The target is deoxyuridine 5'-triphosphate nucleotidohydrolase.

Target sequence: MYRAGSFVAQHISPVTDEQVQPNGVDLTLDSVLEQVEPGRIGREGKTIGERRELDLADADTESYHLEPGGYVLQYAETVHIPDGHVGFIYPRSSLMRNSCMLNTAVWDAGYEGKGEGLLQVHHPIELERGARVAQIVLTKANHNETYDGSYQGERTDPTP

Starting antibody Fv, with heavy (H:) and light (L:) chains each numbered sequentially: VH: QVQLVESGGGVVQPGRSLRLSCAASGFTKNNYNMHWVRQAPGKGLEWVALIGGKGGIKYYADSVKGRFTISRDNSKNTVYLQVNTLRAEDTALYYCARYLNDDSPRFAVDFAYWGQGTLVTVSS VL: QSVLTQPPSVSAAPGQMVTISCSGSSSNIGFYDVSWYQHLPGTAPKLLIYDDDERPSGIPDRFSGSKSGTSVTLGITGLQTGDEADYYCGTGDRNLEQSVFGGGTKLTVL

Backbone model:
Amino acid sequence: MYRAGSFVAQHISPVTDEQVQPNGVDLTLDSVLEQVEPGRIGREGKTIGERRELDLADADTESYHLEPGGYVLQYAETVHIPDGHVGFIYPRSSLMRNSCMLNTAVWDAGYEGKGEGLLQVHHPIELERGARVAQIVLTKANHNETYDGSYQGERTDPTP
Amino acid sequence: QVQLVESGGGVVQPGRSLRLSCAASGFTKNNYNMHWVRQAPGKGLEWVALIGGKGGIKYYADSVKGRFTISRDNSKNTVYLQVNTLRAEDTALYYCARYLNDDSPRFAVDFAYWGQGTLVTVSS
Amino acid sequence: QSVLTQPPSVSAAPGQMVTISCSGSSSNIGFYDVSWYQHLPGTAPKLLIYDDDERPSGIPDRFSGSKSGTSVTLGITGLQTGDEADYYCGTGDRNLEQSVFGGGTKLTVL
């Protein structure tokens, strides 16, 4: 059973009323990265190739101008996947209507962090930092264990 | 039978430090958020801090930011509160507390499970 | 002072009813579910109400909770001398990114 947006919003911080949708919560753009080194996925380990944040094309609007290619979007919100649930992220429809695809991995119960998504750009697009780019939904799901992966708590260390 | 047990309180001088512990037992899942709540003599309940189930997420009340550090060791089912640079206003009974519902939001206050508290007294 | 406002005290006679209010804002009571606690001297706080109006097992139905906008109310009917205690509302606040309690209400049963 997919949860109402008001339930999902209680597990996301920060969150504004405009981000709360009927069945999920919109996530906003923090940063756009590109891969600058190759990665490796082995049977017993992994290496994530180095990424660098793209330069802003317009500092006043904090905009990225993206040529066709693959990019990593970093979301601004800390997302918690509660026990007994699994999370999925879908593109905001305006990305799809501008020839973009936003891909996600499965977000396991117990994960908490500022996550990332793969943006596939097929026609040039401008994205402003802080724009709503994705929607997270939560559904009830049985699970064997809670998340114990390397990205737990990513980008969430607070400063006073 | 589920239980939370606090320890590590005592009488200390201002500016000193203590480490409070909260040991959990009897819970079927041990990776839930845990909270510290305190009550000074003659005062109300004050939320102090929370730590996420895996220890990566930490939040603090403004009154303790920069002085208190919450941590956990899930292999021991124990949460800690390091209380540094203690002041007279930190004198309180310190409780640890846990949510009733498995799917509670991180700031939820549906604490069904409390310890007995551990007393910290800061006096010269 | 807390962002949740409760009256400092209320009183009523045995057998009567009383309500205890808790007022907040759209960032707390208007966003998160609210809990109520009974706190008797020498004991840990006791959860009376969670999710605005739900009772944990073992809490009698003479305790009730309700929410209207950014305010909640704890209702106690059939007052007993053993109900004399401090009562707290509690919830989250999305702007503070913290949990918060009200200042507490002392109930005296006369």
């Amino acid at each position: 059973m997919y949860r109402a947006g008001s339930f999902v919003a209680q597990h996301i911080s920060p969150v504004t009323d405009e981000q709360v949708q009927p069945n999920g919560v919109d996530l906003t753009l923090d940063s756009v990265l590109e891969q600058v080194e190759p990665g490796r996925i082995g049977r017993e380990g992994k290496t994530i190739g180095e990424r660098r944040e793209l330069d802003l094309a317009d500092a006043d609007t904090e905009s990225y101008h993206l040529e066709p290619g693959g990019y990593v979007l970093q979301y601004a919100e800390t997302v918690h996947i509660p026990d007994g649930h699994v999370g999925f992220i879908y593109p905001r429809s305006s990305l799809m209507r501008n020839s973009c695809m936003l891909n996600t991995a499965v977000w396991d119960a117990g994960y908490e962090g500022k996550g990332e998504g793969l943006l596939q750009v097929h026609h040039p697009i401008e994205l402003e930092r802080g724009a709503r780019v994705a929607q997270i939904v939560l559904t009830k799901a049985n699970h064997n264990e809670t998340y114990d992966g390397s990205y737990q708590g990513e980008r969430t260390d607070p400063t006073p | 039978q589920v239980q939370l047990v606090e320890s590590g309180g005592g009488v200390v001088q201002p500016g000193r430090s203590l480490r409070l512990s909260c040991a959990a037992s009897g819970f079927t899942k041990n990776n839930y958020n845990m909270h510290w709540v305190r009550q000074a003599p003659g005062k109300g309940l004050e939320w102090v801090a929370l730590i996420g189930g895996k220890g990566g997420i930490k939040y603090y009340a403004d009154s303790v930011k920069g002085r208190f550090t919450i941590s956990r060791d899930n292999s021991k089912n124990t949460v800690y509160l390091q209380v540094n640079t203690l002041r007279a206003e930190d004198t309180a009974l310190y409780y640890c507390a846990r949510y009733l519902n498995d799917d509670s939001p991180r700031f939820a206050v549906d604490f069904a499970y409390w310890g007995q508290g551990t007393l910290v007294t800061v006096s010269s | 002072q807390s962002v949740l406002t409760q009256p400092p005290s209320v009183s009523a006679a045995p057998g009567q009813m009383v309500t205890i209010s808790c007022s907040g804002s759209s960032s707390n009571i208007g966003f998160y579910d609210v809990s109520w606690y009974q706190h008797l001297p020498g004991t840990a706080p006791k959860l009376l109400i969670y999710d605005d109006d739900e009772r944990p097992s073992g809490i009698p139905d003479r305790f009730s909770g309700s929410k209207s906008g950014t305010s909640v109310t704890l209702g106690i009917t059939g007052l007993q001398t053993g109900d004399e205690a401090d009562y707290y509302c509690g919830t989250g606040d999305r702007n503070l990114e913290q949990s918060v309690f009200g200042g507490g209400t002392k109930l005296t049963v006369l």

All structures and effects on binding described here are computed predictions, not measurements, and they may be mistaken.

## Variant 1: H:D102N

H:D102N replaces an aspartate in CDR-H3 with its neutral amide counterpart. The starting design has no reliable predicted binding position, so the aspartate has no contacts to assign.

The mutation is expected to leave affinity about the same. H:N102 lies against target D83 and hydrogen-bonds to it (residues without a chain prefix belong to the target). An amide can donate a hydrogen bond to a carboxylate, but that brings no clear benefit here, and the starting design is retained.

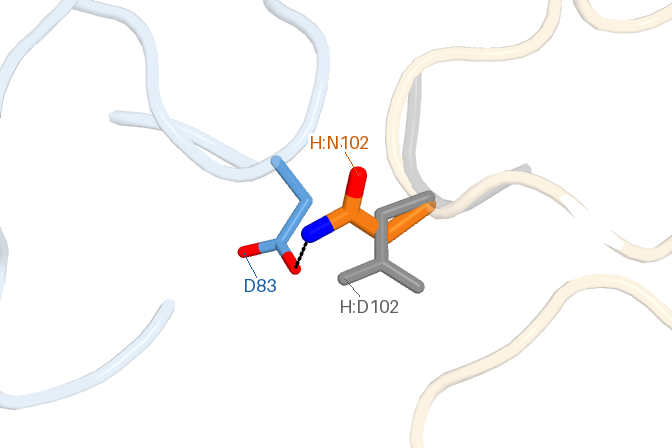
H:D102N near target D83, with the old side chain in gray, the new one in orange and target residues in blue. Only one of the repeated predictions is pictured each time, with dashes for its possible hydrogen bonds; only those that persist from model to model count as bonds in the text.

## Variant 2: H:D102 retained, with L:F31L

L:F31L exchanges an aromatic ring in CDR-L1 for a smaller, branched hydrocarbon. The phenylalanine's partners are unknown, since the starting complex is uncertain.

This variant is expected to reduce affinity and is dropped. It cannot be placed on the target with confidence either, so no contacts explain the difference.

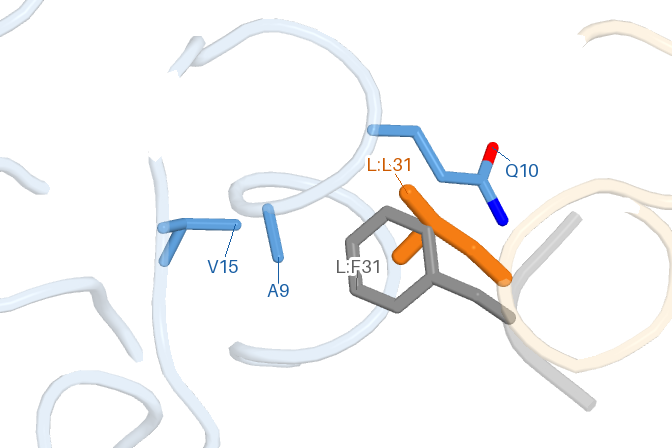
L:F31L with target A9, Q10 and V15.

## Variant 3: H:I57V + H:D102Y

H:I57V shortens a hydrophobic side chain in CDR-H2, and H:D102Y puts an aromatic ring in place of the CDR-H3 aspartate. Neither original residue has dependable modelled contacts.

Together they are expected to enhance affinity, and this becomes the best design so far. The model now settles on a binding position, with H:V57 against E112 and T156, and H:Y102 against the loop residues D83 and G84. Tyrosine may help by offering a broad surface with no negative charge beside D83, but the credit cannot be divided between the mutations.

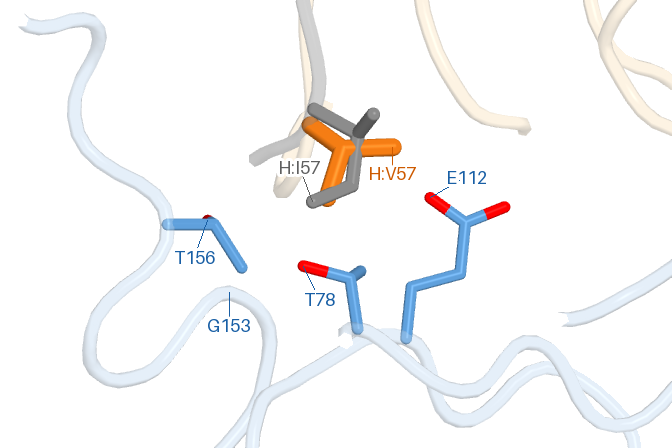
H:I57V with target T78, E112, G153 and T156.

## Variant 4: H:R106M

In the best design so far, H:R106 of CDR-H3 hydrogen-bonds to the backbone of target H11. H:R106M substitutes a flexible, uncharged side chain.

The prediction is enhanced affinity, so the methionine is carried forward. It packs against target H80, on a strand, while the backbones of H:G56 and H:V57 gain hydrogen bonds to E112. Burying a charge is costly, and methionine probably fills this space more comfortably than arginine, letting CDR-H2 settle as well.

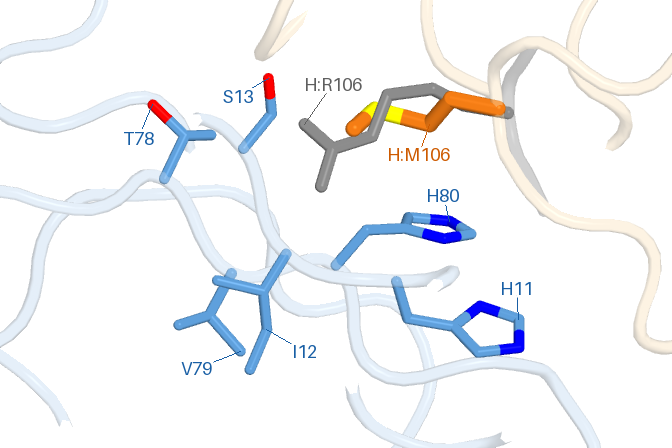
H:R106M among target H11, I12, S13, T78, V79 and H80.

## Variant 5: H:G52M

H:G52 in CDR-H2 only grazes E112. H:G52M adds a long side chain where there was none.

Little change in affinity is expected, and the mutation is not kept. H:M52 packs against H80 and E112, H:V57 reaches T78, and H:M106 gains a backbone-to-backbone hydrogen bond with Q10. The H:K54 backbone now bonds to E112, but H:G56 and H:V57 stop doing so, and H:P105 leaves target H11. Gains and losses appear to cancel.

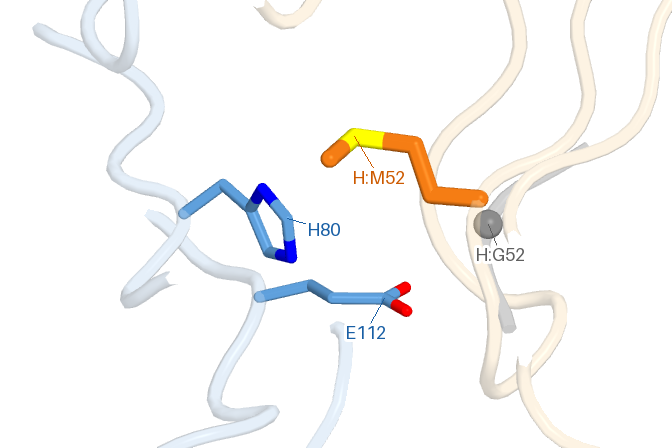
H:G52M beside target H80 and E112.

## Variant 6: H:N31V + L:F31D

H:N31V makes a CDR-H1 residue that brushes T146 hydrophobic. L:F31D puts a charge in place of the ring that rests on A9, Q10 and V15, at a position whose backbone hydrogen-bonds to Q10.

This pair is expected to reduce affinity greatly and is discarded. The model no longer finds a convincing binding position. A small carboxylate is a poor replacement for a ring covering alanine and valine, which is a plausible cause, although H:N31V may contribute too.

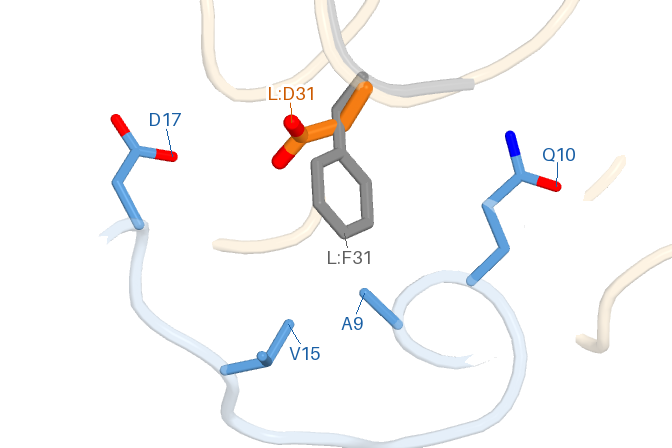
L:F31D, with the variant laid onto the earlier design's pose, near target A9, Q10, V15 and D17.

## Variant 7: L:E97R

L:E97 in CDR-L3 hydrogen-bonds to the target loop residue S13. L:E97R reverses its charge and lengthens it.

Predicted affinity is reduced, so the glutamate stays. The arginine makes only glancing contact with S13 and P14, and H:F107 loses its packing on S13, although H:Y102 picks up contact with G84. A carboxylate readily accepts a hydrogen bond from serine, and arginine seems unable to replace that interaction.

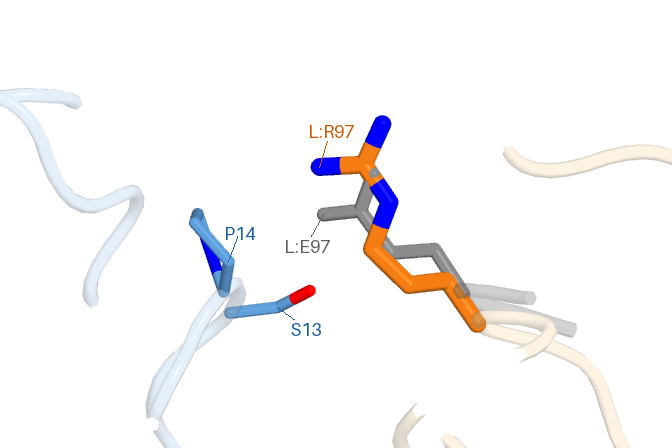
L:E97R next to target S13 and P14.

## Variant 8: L:F31Q

L:F31Q tests a neutral polar side chain in place of the phenylalanine that covers A9, Q10 and V15.

A large reduction in affinity is expected, and the phenylalanine is retained. L:Q31 keeps the backbone hydrogen bond to Q10 but none of the ring's packing, and H:P105 loses contact with target H11. This single mutation shows that the side chain matters in the model. Since leucine also fares worse, albeit in an uncertain complex, the patch probably favors a broad aromatic surface over hydrophobicity alone.

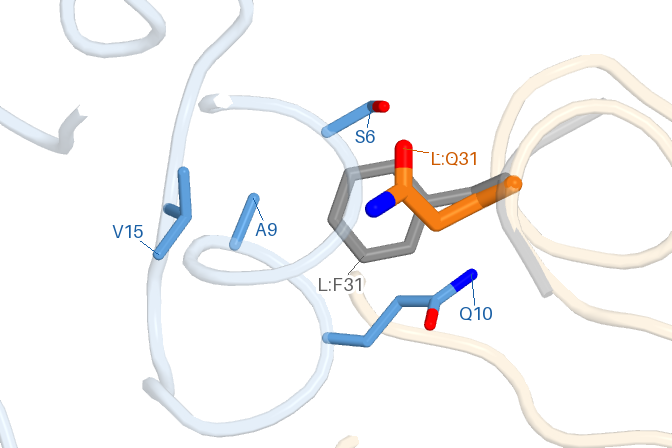
L:F31Q with target S6, A9, Q10 and V15.

## Variant 9: H:K54G

H:K54 in CDR-H2 leans against Q152. H:K54G removes its side chain altogether.

The mutation is expected to enhance affinity and joins the best design so far. The H:G54 backbone hydrogen-bonds to E112, and H:Y102 gains contact with G84. Glycine allows backbone angles that other residues find strained, so the loop can probably turn its amide groups toward the glutamate more easily. That appears to be worth more than the lysine's packing.

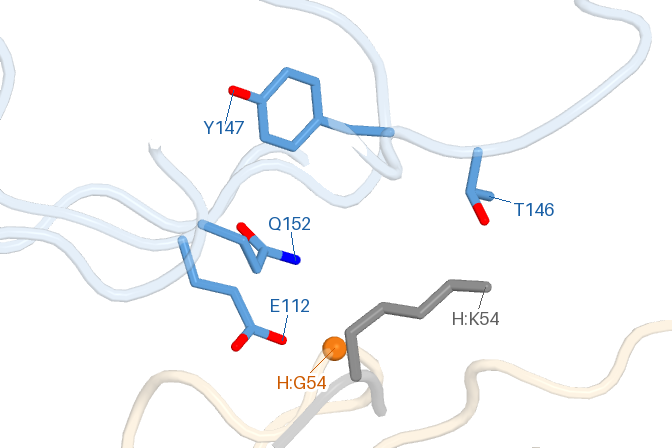
H:K54G near target E112, T146, Y147 and Q152.

## Variant 10: H:G52M

H:G52M is tried again, now with glycine at H:54. As before, H:G52 makes only marginal contact with E112.

This time the prediction is enhanced affinity, and the methionine is adopted. It again packs against H80 and E112, with H:V57 reaching T78 and H:M106 bonding to the Q10 backbone. Now, however, the existing CDR-H2 hydrogen bonds to E112 survive, and H:G55 adds another. H:P105 loses target H11, and L:F31 loses Q10.

The more flexible loop probably accommodates methionine without releasing E112. A mutation's value can depend on its neighbors.

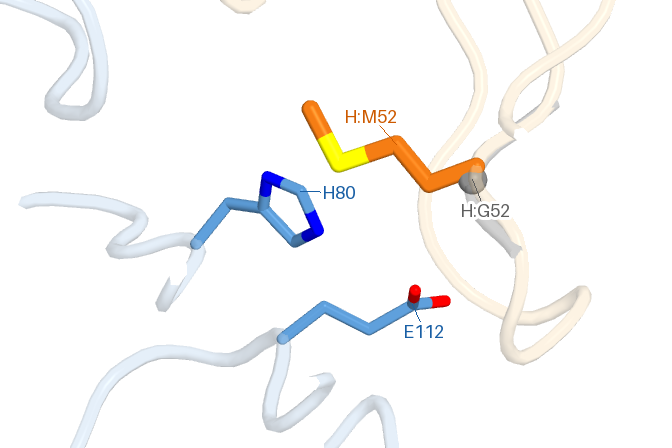
H:G52M in the H:G54 background, with target H80 and E112.

## Variant 11: H:M52S

H:M52S replaces the methionine lying against H80 and E112 with a small hydroxyl-bearing residue.

Affinity is expected to be sharply reduced, so methionine remains. The serine hydrogen-bonds to E112, but the packing is gone. H:V57 loses its backbone bond to E112, and H:M106 loses both its bond to Q10 and its contact with target H11. The H:P105 and L:F31 contacts lost in the previous variant return, evidently without compensating. Bulk at H:52 seems to support both heavy-chain loops in a way that a hydrogen bond cannot.

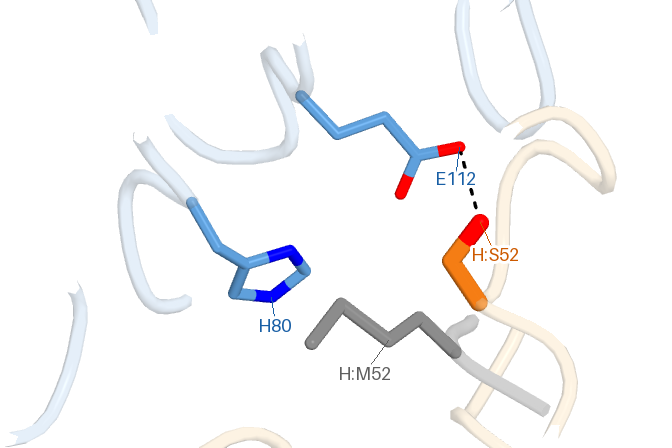
H:M52S beside target H80 and E112.

## Variant 12: H:Y59N + H:Y102R

H:Y59N shrinks a CDR-H2 tyrosine that lightly touches S13 and T78. H:Y102R puts a positive charge in place of the ring resting on D83.

The combination is expected to reduce affinity and is set aside. H:N59 makes no lasting target contact. H:R102 packs against D83 and forms a salt bridge with it, but H:K29 loses its own bridge to D83, and H:G55 loses its bond to E112. The new charge pair may simply displace an old one, and either mutation could be responsible for the decline.

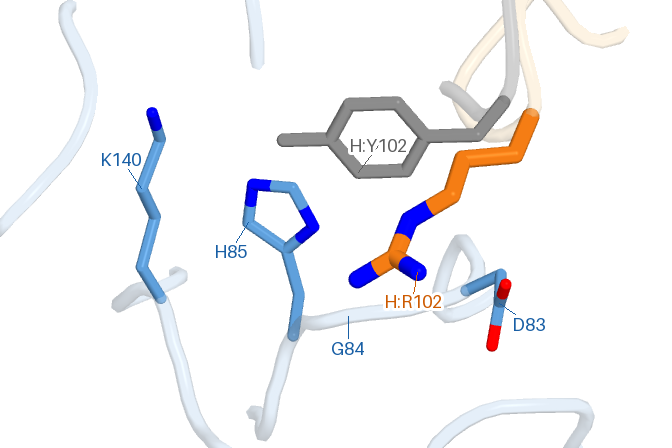
H:Y102R with target D83, G84, H85 and K140.

## Variant 13: H:Y102P + H:P105M

H:Y102P + H:P105M moves a proline within CDR-H3. Beforehand, H:Y102 packs against D83 and H:P105 against Q10.

Reduced affinity is predicted, and neither mutation is kept. H:P102 scarcely reaches D83, while H:M105 maintains contact with Q10. Losing the ring's surface may matter, as may shifting proline's backbone constraint along the loop, but these effects cannot be separated.

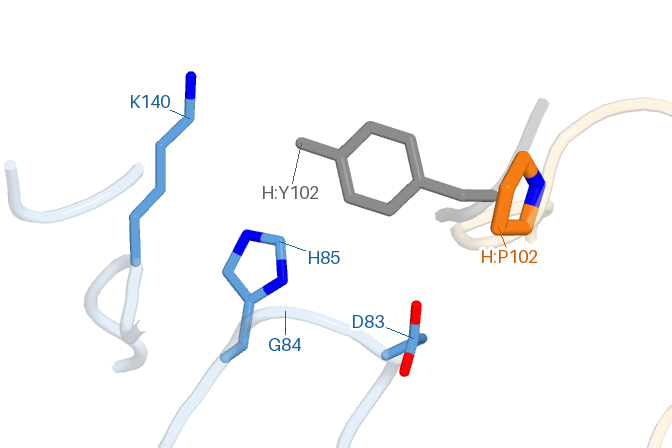
H:Y102P with target D83, G84, H85 and K140.

## Variant 14: H:D103Q

H:D103 in CDR-H3 forms a salt bridge with R3, packs against F7 and target H85, and hydrogen-bonds through its backbone to target H11. H:D103Q makes it longer and neutral.

This mutation is expected to reduce affinity, so the aspartate stays. The glutamine still touches H85 and bonds to the D83 backbone, but it loses R3, F7 and H11. Although L:F31 regains its bond to Q10, H:G55, H:G56 and H:V57 all lose theirs to E112. The short, charged side chain probably anchors CDR-H3 in a position that also suits CDR-H2.

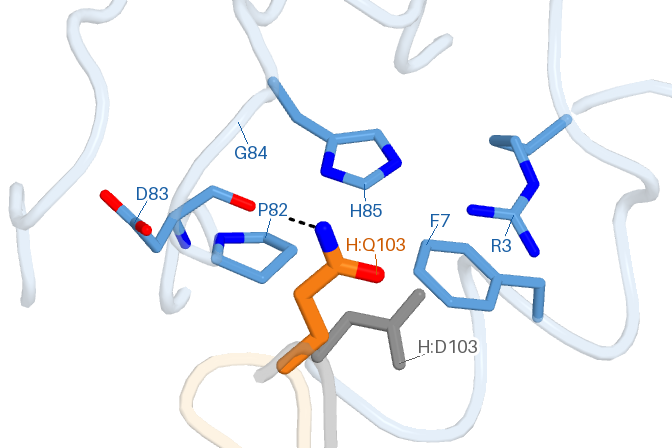
H:D103Q among target R3, F7, P82, D83, G84 and H85.

## Variant 15: H:K29Y

H:K29 in CDR-H1 forms a salt bridge with D83. H:K29Y replaces it with an uncharged aromatic residue.

Affinity is expected to be essentially unchanged, and the lysine is retained. The tyrosine finds no stable partner on the target, while H:M106 gains contact with V79. The salt bridge appears dispensable, perhaps because water competes for both charges or because the new packing offsets its loss.

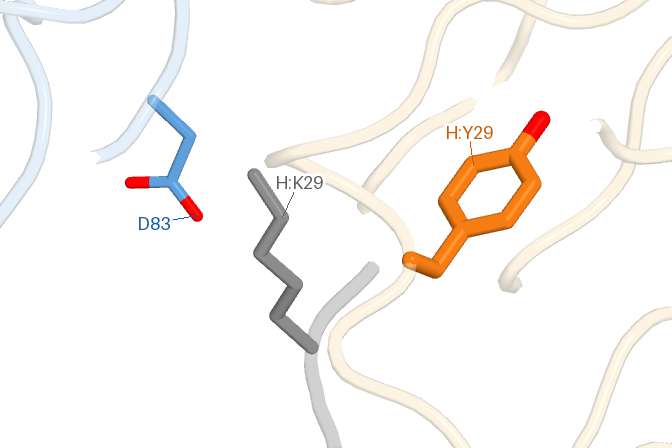
H:K29Y near target D83.

## The final design and what the target wants

The best design overall is variant 10, which carries H:G52M + H:K54G + H:I57V + H:D102Y + H:R106M. It is expected to enhance affinity greatly over the start, and its interface is modelled with confidence.

Final sequence: VH: QVQLVESGGGVVQPGRSLRLSCAASGFTKNNYNMHWVRQAPGKGLEWVALIMGGGGVKYYADSVKGRFTISRDNSKNTVYLQVNTLRAEDTALYYCARYLNYDSPMFAVDFAYWGQGTLVTVSS VL: QSVLTQPPSVSAAPGQMVTISCSGSSSNIGFYDVSWYQHLPGTAPKLLIYDDDERPSGIPDRFSGSKSGTSVTLGITGLQTGDEADYYCGTGDRNLEQSVFGGGTKLTVL

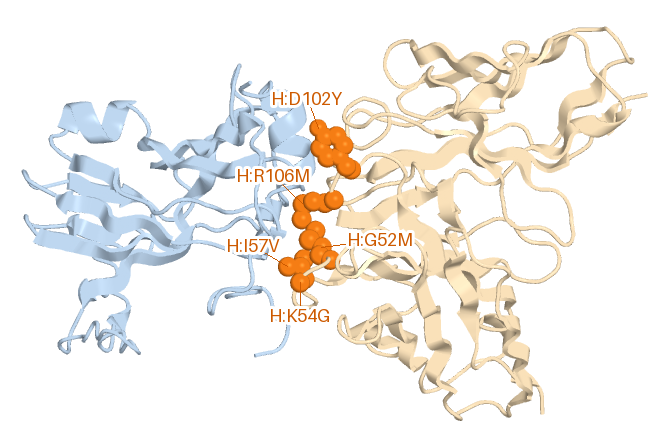
The whole final complex, with the target in pale blue, the binder in pale orange and side chains that differ from the start as orange spheres.

Around target H80 and E112, the predictions favor flexible, nonpolar bulk together with backbone hydrogen bonds. H:M52 and H:M106 pack against H80, with H:M106 also covering H11, I12, S13 and T78. The glycine-rich stretch from H:G54 to H:V57 holds E112 through its backbone.

Elsewhere, they favor an aromatic ring at L:31 over A9 and V15, aspartate at H:103 facing R3, and glutamate at L:97 bonding to S13. H:Y102 against D83 and H:V57 against T78, E112 and T156 fit well, though their benefit is seen only as a pair. The modelled bonds from L:R94 to V15 and D17 are untested, and the H:K29 salt bridge seems optional.

The predictions argue against polar or smaller residues at L:31, serine at H:52, lysine at H:54, arginine at H:106 or L:97, and glutamine at H:103. Above all, they discourage gaining a new polar contact at the cost of existing packing or the backbone hold on E112.